# Shaping a nanobody against a glyoxalase-related protein

An arginine projects from a strand in the binding site, flanked by a tryptophan on one side and an aspartate on the other. It belongs to the target, a glyoxalase-related protein domain-containing protein from Alphaproteobacteria.

Target sequence: MHTFMDAKLMAKLLRQALAERGIDVSHAGCLELVARQFGLANWNILSARIEANAQPDSVPRHWTRAGRSLEKYRTGVDQAQSAAWIQSQPQTNQQTTESDFCTLMQSFGAASYRGKKLRLSAELKSVDVAGGLTIWLRVDGPAGSIRFENLESFSQDGPISSNTDWVGREIVLEVPEEALSVHYGFYLKGRGKGLARAMVLEEVPSTTPLSAGKGRRLDGPTNLRFDL

Starting nanobody: QVQLQESGGGLVQAGGSLRLTCALSERDFSILVLGWFRQPPGKEREFVASLYGYSDIIHYTDSVKGRFTISRDNAENTLYLQMNSLKTEDTAVYYCAALEILSPGRSLKDYYWGQGTQVTVSS

Predicted starting complex, target first:
Amino acid sequence: MHTFMDAKLMAKLLRQALAERGIDVSHAGCLELVARQFGLANWNILSARIEANAQPDSVPRHWTRAGRSLEKYRTGVDQAQSAAWIQSQPQTNQQTTESDFCTLMQSFGAASYRGKKLRLSAELKSVDVAGGLTIWLRVDGPAGSIRFENLESFSQDGPISSNTDWVGREIVLEVPEEALSVHYGFYLKGRGKGLARAMVLEEVPSTTPLSAGKGRRLDGPTNLRFDL
Amino acid sequence: QVQLQESGGGLVQAGGSLRLTCALSERDFSILVLGWFRQPPGKEREFVASLYGYSDIIHYTDSVKGRFTISRDNAENTLYLQMNSLKTEDTAVYYCAALEILSPGRSLKDYYWGQGTQVTVSS
């Protein structure tokens, strides 16, 4: 189901469908065609109505919104896809920098999970994402973080960017005996729109492989003697 | 970059109270875990209290529970430590600290630190 808010996606899909039939229409041309399908004279009018009718900032019930430069971001729920979303402001003179981000997150006490493993899983979708979209999981103790994973160091199955349809992501971490709290969510870095759905945080068997066992980019030089 | 500046330390008699203040350059506490650490004479820096900017979670070390209260004022961009019923063993340099939500935080060097303020509790 497409909504009024999906007009840019409609233009991209229209362009793709036309190209498959040998018809070359620019992206801007497809935006104008979408505006006409809504009964409006041009894209400037449609885009202004999209912004005027945009859902107010809404944080999903029991979730917290946090980040850097939060005024550059909006959040909400896409009920048709059963998804939460984070979106940078689409038409602002302020540039979203790579240090800007917004997360939706939850936190809880660690007591019931000490000595166990947790898996966080979700499906993620990115639309025009420049910086990255990922899940994250953090286990904290008295002196700070004990375990943390956001997939940023992964060579495969790490953060997603650009335009990526629904893909699965997961993190598996231990909860050590000194753990006090667990924190998790998904975040969007930089410009774009990120969506998450089917989020699950669950205890898993002690034999479950940790996320650290997956392929990673190196932290620095290693095996320089070629004896490993 | 987060810059931190403590104030409010001083000399106080046992049983007394002090309120430490930490001014932060970062105006959006929602990305920070905020905390107080202390370094007693001749000892390593130790955890006192933490306050999560992105949740309602607060932690205290056992020796200060019920006596110390961590709090914040977003309008003044300030973190506080209210210290009541002070004991001579509370004598230390007190440090304000911040950790970003996306930082691993595996060691104390991952924190931003203030310069510290001396608290001396006399009998």
């Amino acid at each position: 189901m497409h909504t009024f808010m999906d007009a840019k996606l409609m233009a991209k899909l229209l362009r793709q469908a036309l190209a498959e039939r040998g018809i070359d229409v620019s992206h801007a041309g497809c935006l104008e065609l979408v505006a006409r399908q809504f009964g409006l004279a041009n894209w400037n009018i449609l885009s202004a109505r999209i912004e005027a009718n945009a859902q107010p900032d809404s944080v999903p019930r029991h979730w917290t919104r946090a980040g850097r430069s939060l005024e550059k971001y909006r959040t909400g729920v896409d009920q048709a896809q059963s998804a939460a979303w984070i979106q940078s402001q689409p038409q602002t003179n302020q540039q979203t920098t790579e240090s800007d981000f917004c997360t939706l997150m939850q936190s809880f006490g660690a007591a019931s999970y000490r000595g166990k493993k947790l898996r966080l899983s979700a499906e993620l979708k990115s639309v025009d994402v420049a910086g990255g979209l990922t899940i994250w999981l953090r286990v904290d103790g008295p002196a700070g973080s004990i375990r943390f994973e956001n997939l940023e160091s992964f060579s495969q199955d790490g953060p997603i960017s650009s335009n990526t349809d629904w893909v699965g992501r997961e993190i598996v971490l231990e909860v050590p005996e000194e753990a006090l709290s667990v924190h998790y969510g998904f975040y969007l870095k930089g410009r774009g729109k990120g969506l998450a759905r089917a989020m699950v945080l669950e205890e898993v068997p002690s034999t479950t492989p940790l996320s650290a066992g997956k392929g990673r980019r190196l932290d620095g030089p290693t095996n320089l003697r070629f004896d490993l | 970059q987060v810059q931190l500046q403590e104030s409010g330390g001083g000399l106080v008699q046992a049983g007394g109270s002090l309120r430490l203040t930490c001014a932060l350059s970062e105006r959006d506490f929602s990305i920070l875990v905020l905390g107080w650490f202390r370094q007693p004479p001749g000892k390593e820096r130790e955890f006192v209290a933490s306050l999560y900017g992105y949740s309602d979670i607060i932690h205290y070390t056992d020796s200060v529970k019920g006596r110390f209260t961590i709090s914040r004022d977003n309008a003044e961009n300030t973190l506080y430590l209210q210290m009541n019923s002070l004991k001579t063993e509370d004598t230390a340099v007190y440090y304000c600290a911040a950790l970003e939500i996306l930082s691993p935080g595996r060691s104390l060097k991952d924190y931003y630190w203030g310069q510290g303020t001396q608290v001396t509790v006399s009998s």

The nanobody's CDR1 loop began against target residues Ala66 to Arg68, its CDR2 against Met105, Asp140 and His183, and its CDR3 across Arg138 and nearby aromatic residues. All structures and outcomes here are computational predictions, untested by experiment. Each variant was compared with the parent sequence, meaning the best design up to that point.

## CDR3 and CDR2 on the target's strands

The first variant changed Leu99 to Glu and Gly105 to Ala in CDR3. Leu99 had no stable target contact, while Gly105 made a backbone hydrogen bond with target Ser145. Predicted binding was stronger, and both mutations were kept. Glu99 formed a salt bridge with target Arg138, whereas Ala105 lost the backbone bond. The new charge pair was a plausible cause, though this variant could not separate the two mutations.

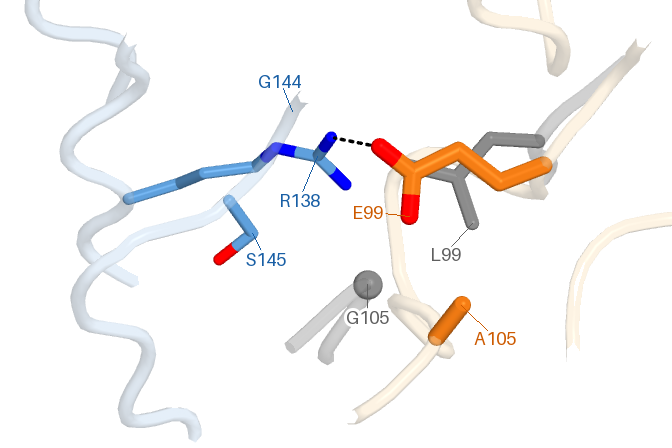
Leu99 to Glu and Gly105 to Ala, with old side chains in gray, new ones in orange, and target Arg138, Gly144 and Ser145 in blue. Dashes in these pictures mark polar contacts in a single prediction; the text follows the consensus of the predictions, so the two can differ.

Arg106 to Gln altered a CDR3 residue with no lasting hold on the target. The variant ranked about level with the parent sequence and was set aside. Gln106 only grazed target Arg217, suggesting a peripheral position.

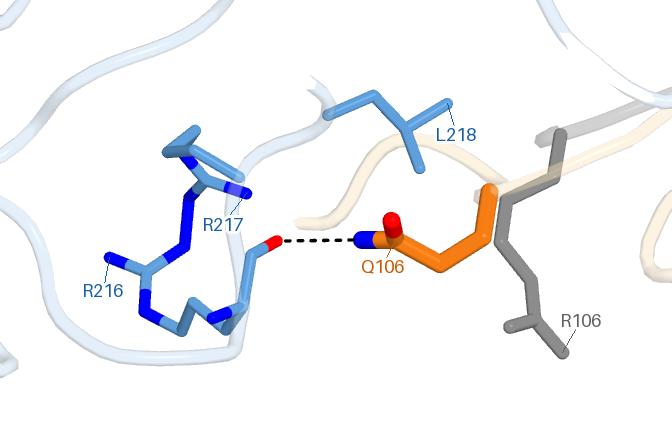
Arg106 to Gln, with target Arg216, Arg217 and Leu218.

Tyr54 to His in CDR2 came with Ile101 to Met in CDR3. Tyr54 had touched target Met105 and hydrogen-bonded to His183, while Ile101 had rested against Trp136 and Arg138. This variant ranked higher and became the parent sequence. His54 stayed against Met105 and hydrogen-bonded to target Ser107. Met101 lay against Met105, Arg138 and His183, preserving a backbone hydrogen bond to Arg138. Either the smaller polar ring or the more flexible methionine could have improved the fit.

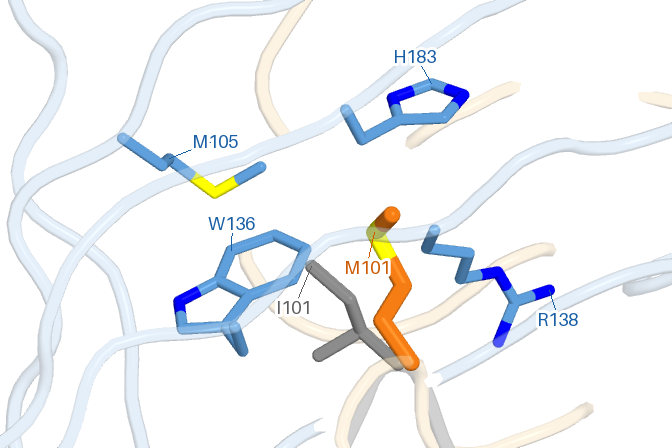
Ile101 to Met, with target Met105, Trp136, Arg138 and His183.

Ser30 to Ala in CDR1 was paired with Tyr52 to Gly in CDR2. Ser30 had touched target Ala66 and hydrogen-bonded to the Gly67 backbone. Tyr52 had hydrogen-bonded to target Asp140 and Ser181 and leaned on His183. The pair was predicted to bind worse and was dropped. Ala30 scarcely reached Ala66, and Gly52 held no contact. Losing the tyrosine's ring and hydroxyl probably cost more, although neither mutation was made alone.

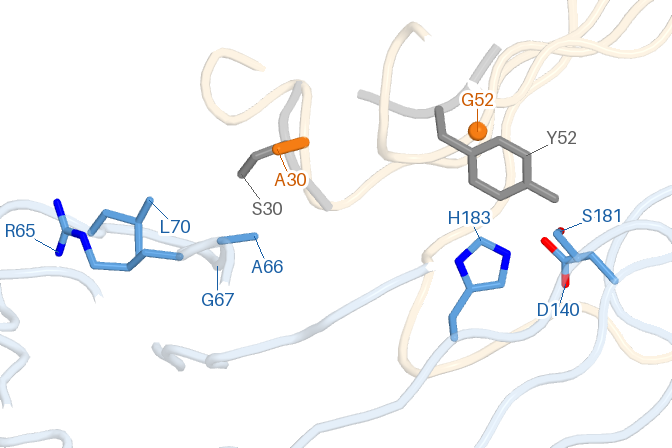
Tyr52 to Gly and Ser30 to Ala, with target Ala66, Gly67, Asp140, Ser181 and His183.

Met101 to Ile reversed an earlier mutation, removing the side chain that lay against target Met105, Arg138 and His183. Predicted binding hardly moved, so Met101 stayed. Isoleucine returned to target Trp136 and Arg138 with the backbone bond intact. Either hydrophobic residue seemed to serve, which pointed to His54 as the likelier source of the earlier gain.

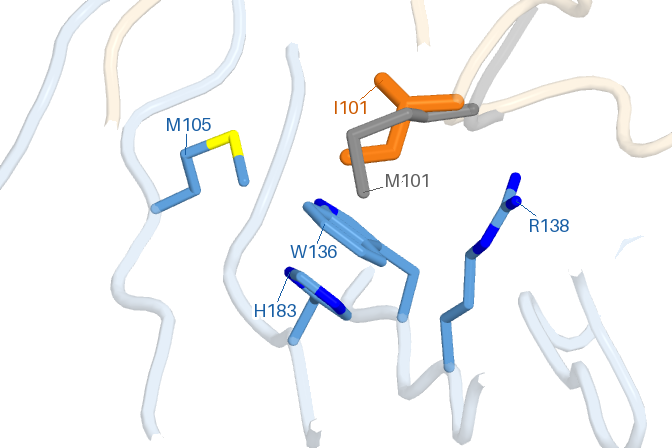
Met101 to Ile, with target Met105, Trp136, Arg138 and His183.

## Around target Ala66, Arg68 and Arg138

Ile31 to Thr replaced a CDR1 side chain touching target Ala66, Gly67 and Phe101. The ranking was essentially unchanged, and Ile31 was retained. Thr31 still reached Ala66 and Phe101, perhaps because it branches like isoleucine.

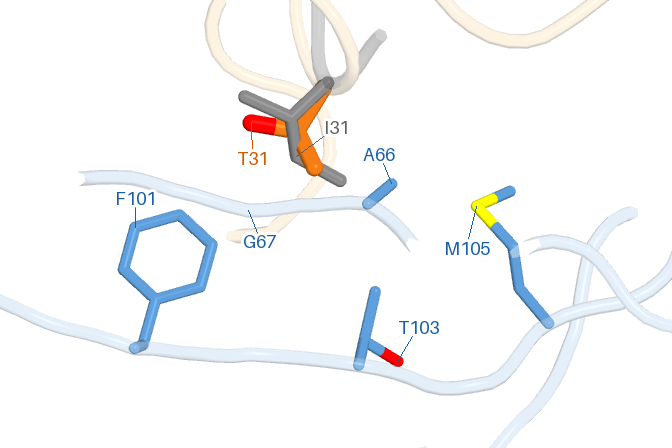
Ile31 to Thr, with target Ala66, Gly67 and Phe101.

Ser30 to Thr added a methyl group to the residue that touched target Ala66 and hydrogen-bonded to Gly67. The variant was predicted to bind about as well and was not adopted. Thr30 kept the Ala66 contact without the hydrogen bond, implying that this bond contributed little.

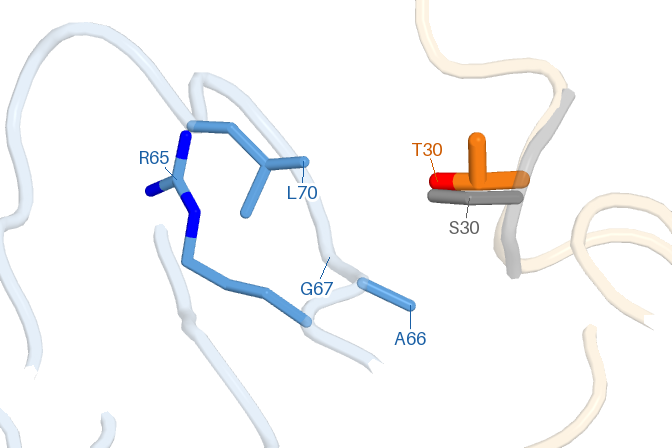
Ser30 to Thr, with target Ala66 and Gly67.

In CDR3, Glu99 to Asp shortened the acid paired with target Arg138. Predicted binding was similar, and Glu99 remained. Asp99 also formed the salt bridge, although the binder's Glu100 lost its own with target Arg68. Charge appeared to matter more than length at position 99.

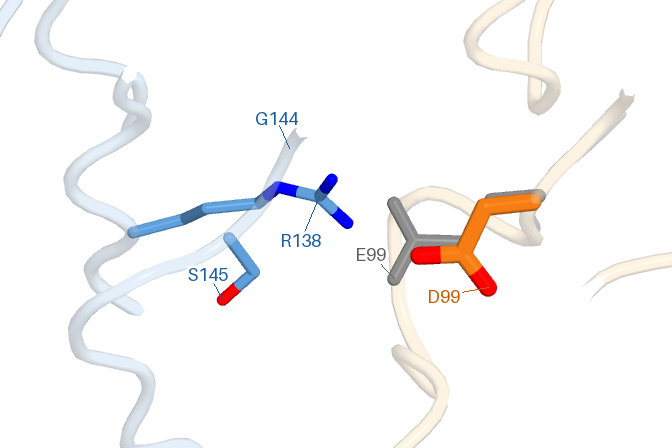
Glu99 to Asp, with target Arg138, Gly144 and Ser145.

Ser30 to Tyr put a large ring where serine had met target Ala66 and Gly67. It ranked alongside the parent sequence, which stayed in place. Tyr30 only brushed Ala66, while the binder's Asp28 settled against target Gly67 and Arg68, possibly compensating.

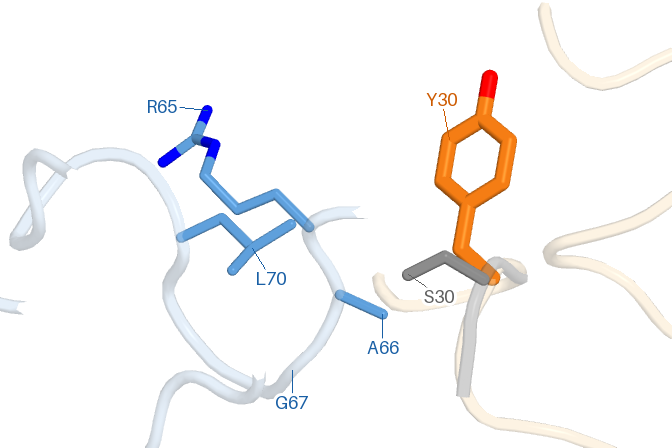
Ser30 to Tyr, with target Arg65, Ala66, Gly67 and Leu70.

Ile31 to Leu moved the branch point of the side chain lying on target Ala66, Gly67 and Phe101. No clear change in predicted binding followed, and the mutation was left out. Leu31 kept those partners and added target Thr103, but the binder's Ser30 lost its hydrogen bond to Gly67. Extra packing here seemed to bring no net benefit.

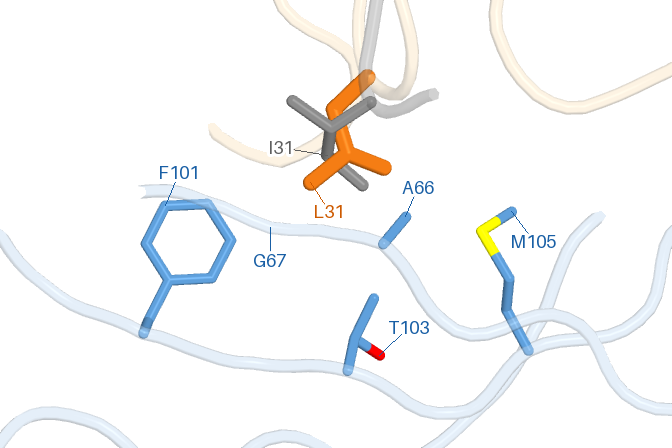
Ile31 to Leu, with target Ala66, Gly67, Phe101 and Thr103.

Ile31 to Arg brought a positive charge to the same patch of target Ala66, Gly67 and Phe101. This variant also ranked about the same and was not kept. Arg31 lay against Gly67, Phe101 and the similarly charged target Arg68. The contacts did not explain why the like charges were tolerated, but position 31 appeared permissive.

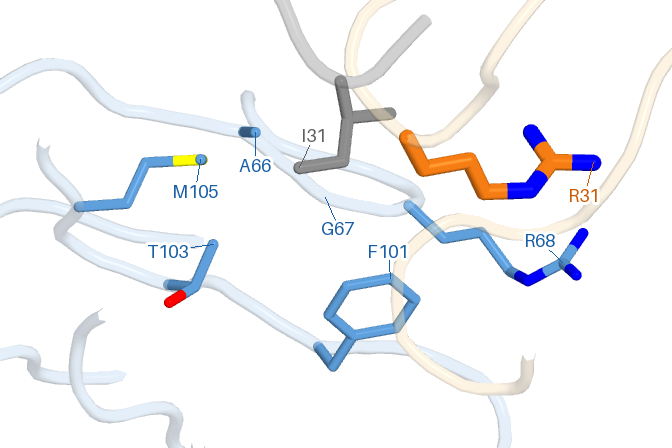
Ile31 to Arg, with target Gly67, Arg68 and Phe101.

## The Arg138 strand and its aromatic neighbors

Glu99 to Lys and Tyr111 to Trp were combined in CDR3. Glu99 had paired with target Arg138, and Tyr111 had hydrogen-bonded to the backbone of target Ala143. Predicted binding was far weaker, and both were discarded. Trp111 preserved the bond to Ala143. Lys99 formed a salt bridge with target Asp140 but sat close to Arg138. Replacing attraction with repulsion was the likely cause, though the tryptophan may have contributed.

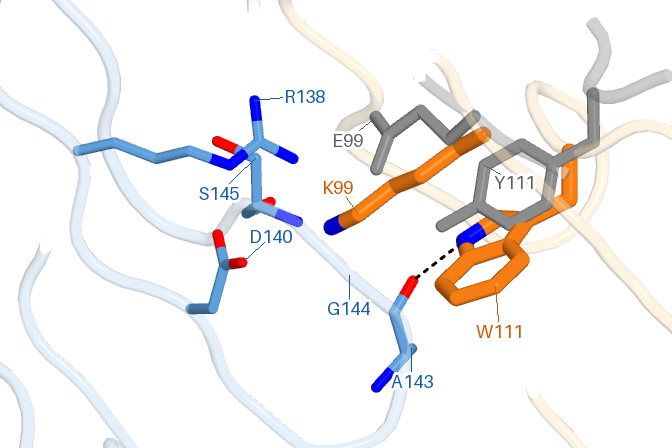
Glu99 to Lys and Tyr111 to Trp, with target Arg138, Asp140 and Ala143.

Ser50 to Asp in CDR2 accompanied Leu102 to Gln in CDR3. Ser50 had just reached target Pro142, while Leu102 had nestled among target Phe101, Thr103, Trp136 and Tyr187. The variant ranked lower and was dropped. Asp50 remained marginal. Gln102 gained a backbone hydrogen bond to target Asn150 but lost Thr103 and Trp136. A polar amide probably suited this aromatic patch less well than leucine, although a cost from Asp50 could not be excluded.

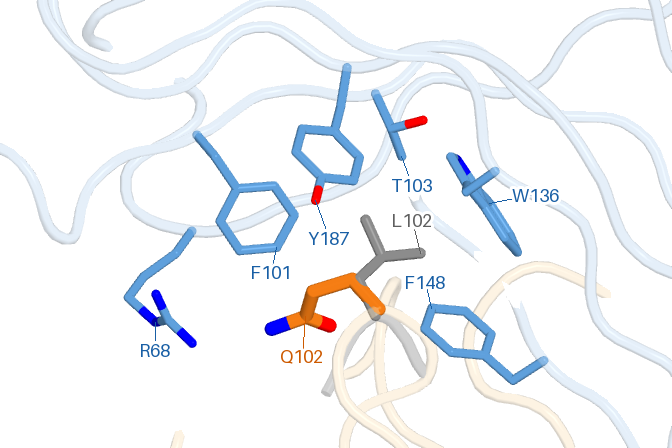
Leu102 to Gln, with target Phe101, Thr103, Trp136 and Tyr187.

Glu99 to Ile exchanged the partner of target Arg138 for an uncharged side chain. The variant was predicted to bind worse, so Glu99 stayed. Ile99 made only glancing contact with the arginine. As a single mutation, this was the cleanest evidence that the salt bridge mattered.

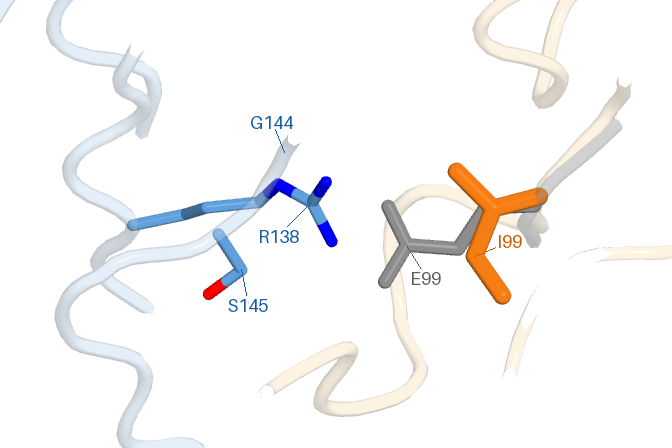
Glu99 to Ile, with target Arg138, Gly144 and Ser145.

## CDR1 beside target Gly67 to Leu70

Asp28 to Glu lengthened an acid that skimmed target residues Gly67 to Leu70. Predicted binding stayed much the same, and Asp28 was retained. Glu28 came near the target's similarly charged Glu71, so the added reach apparently found no useful partner.

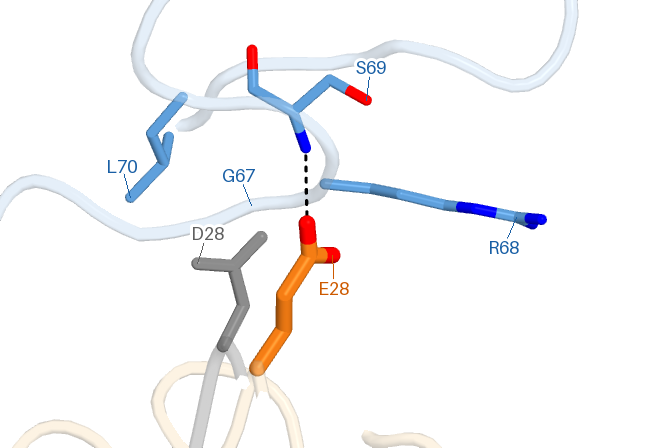
Asp28 to Glu, with target Gly67, Arg68, Ser69 and Leu70.

Phe29 to Asp replaced an aromatic residue that had no consistent target contact. The variant ranked higher and became the parent sequence. The nanobody shifted on the target, with Asp29 touching target Leu70 and both Asp29 and Ser30 making backbone-to-backbone hydrogen bonds with target Gly67. Ser30 also left Ala66 and hydrogen-bonded to target Arg68. Because Asp29 formed no salt bridge, the gain probably came from letting CDR1 settle differently along the strand.

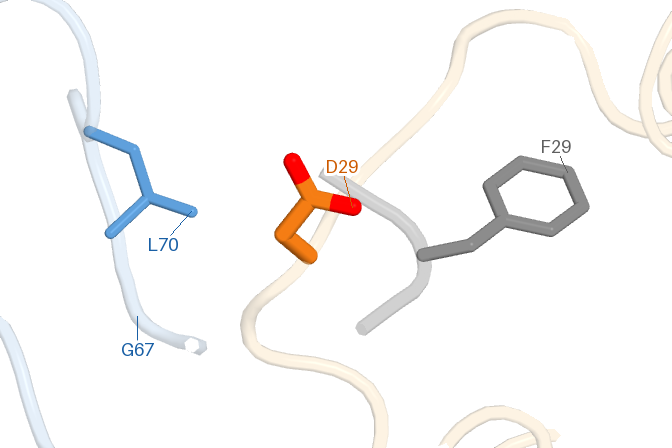
Phe29 to Asp, with target Gly67 and Leu70.

## CDR2 and CDR3 at target Ser107 and Arg138

Ser55 to Gly in CDR2 was made together with Glu99 to Arg. Ser55 had lightly touched target Ser107. Glu99 had paired with target Arg138 and hydrogen-bonded to the Ser145 backbone, while lying near the acidic Asp140. The variant ranked far lower and was rejected. Gly55 held no contact, and Arg99, like lysine before it, paired with Asp140 while sitting close to Arg138. The repeated pattern implicated the positive charge, though both basic residues arrived with a second mutation.

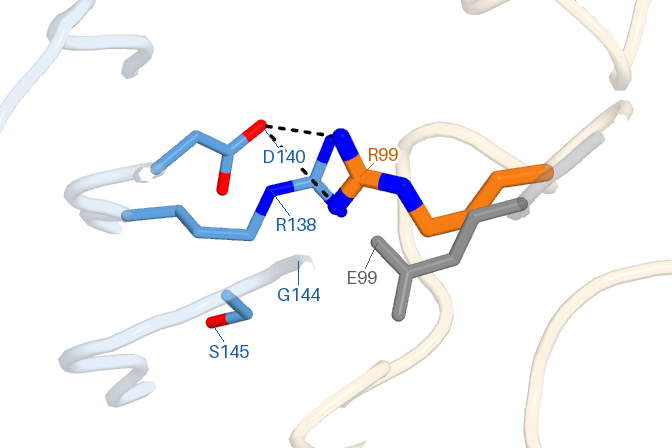
Glu99 to Arg, with target Arg138, Asp140, Gly144 and Ser145.

## The whole interface

The best design carried Phe29 to Asp, Tyr54 to His, Leu99 to Glu, Ile101 to Met and Gly105 to Ala. It ranked far higher than the starting nanobody, and its interface was predicted with confidence.

Final nanobody: QVQLQESGGGLVQAGGSLRLTCALSERDDSILVLGWFRQPPGKEREFVASLYGHSDIIHYTDSVKGRFTISRDNAENTLYLQMNSLKTEDTAVYYCAAEEMLSPARSLKDYYWGQGTQVTVSS

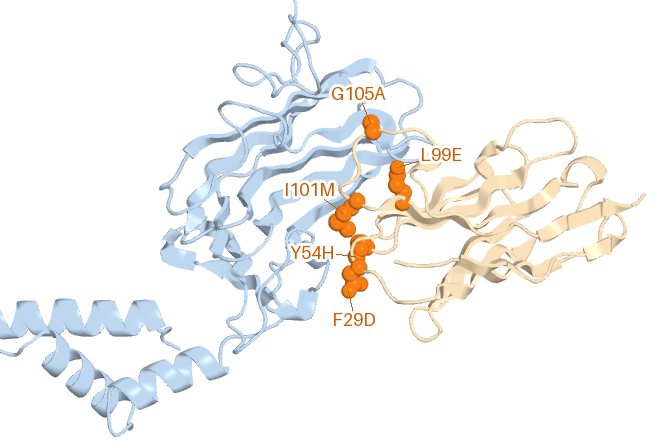
The final complex, with the target in pale blue, the binder in pale orange and side chains that differ from the start as orange spheres.

The predictions favored an acid at binder position 99, either Glu or Asp, to pair with target Arg138. Beside it they favored hydrophobic residues on the target's aromatic patch: Met or Ile at 101 and probably Leu at 102. In CDR2, they pointed less directly to Tyr52 against target Asp140 and His183, and to His at 54, which ended up beside target Thr64 and Ala66. In CDR1, they preferred Asp over Phe at 29, with the loop's backbone bonded to target Gly67.

Binder positions 28, 30, 31 and 106 tolerated the single mutations tried, all made before the nanobody shifted. The predictions argued against a hydrophobic residue at 99 and, on the evidence of paired mutations, against removing the ring at 52 or making 102 polar. Above all, they disfavored the variants with a positive charge at 99, even when that charge found a partner in target Asp140.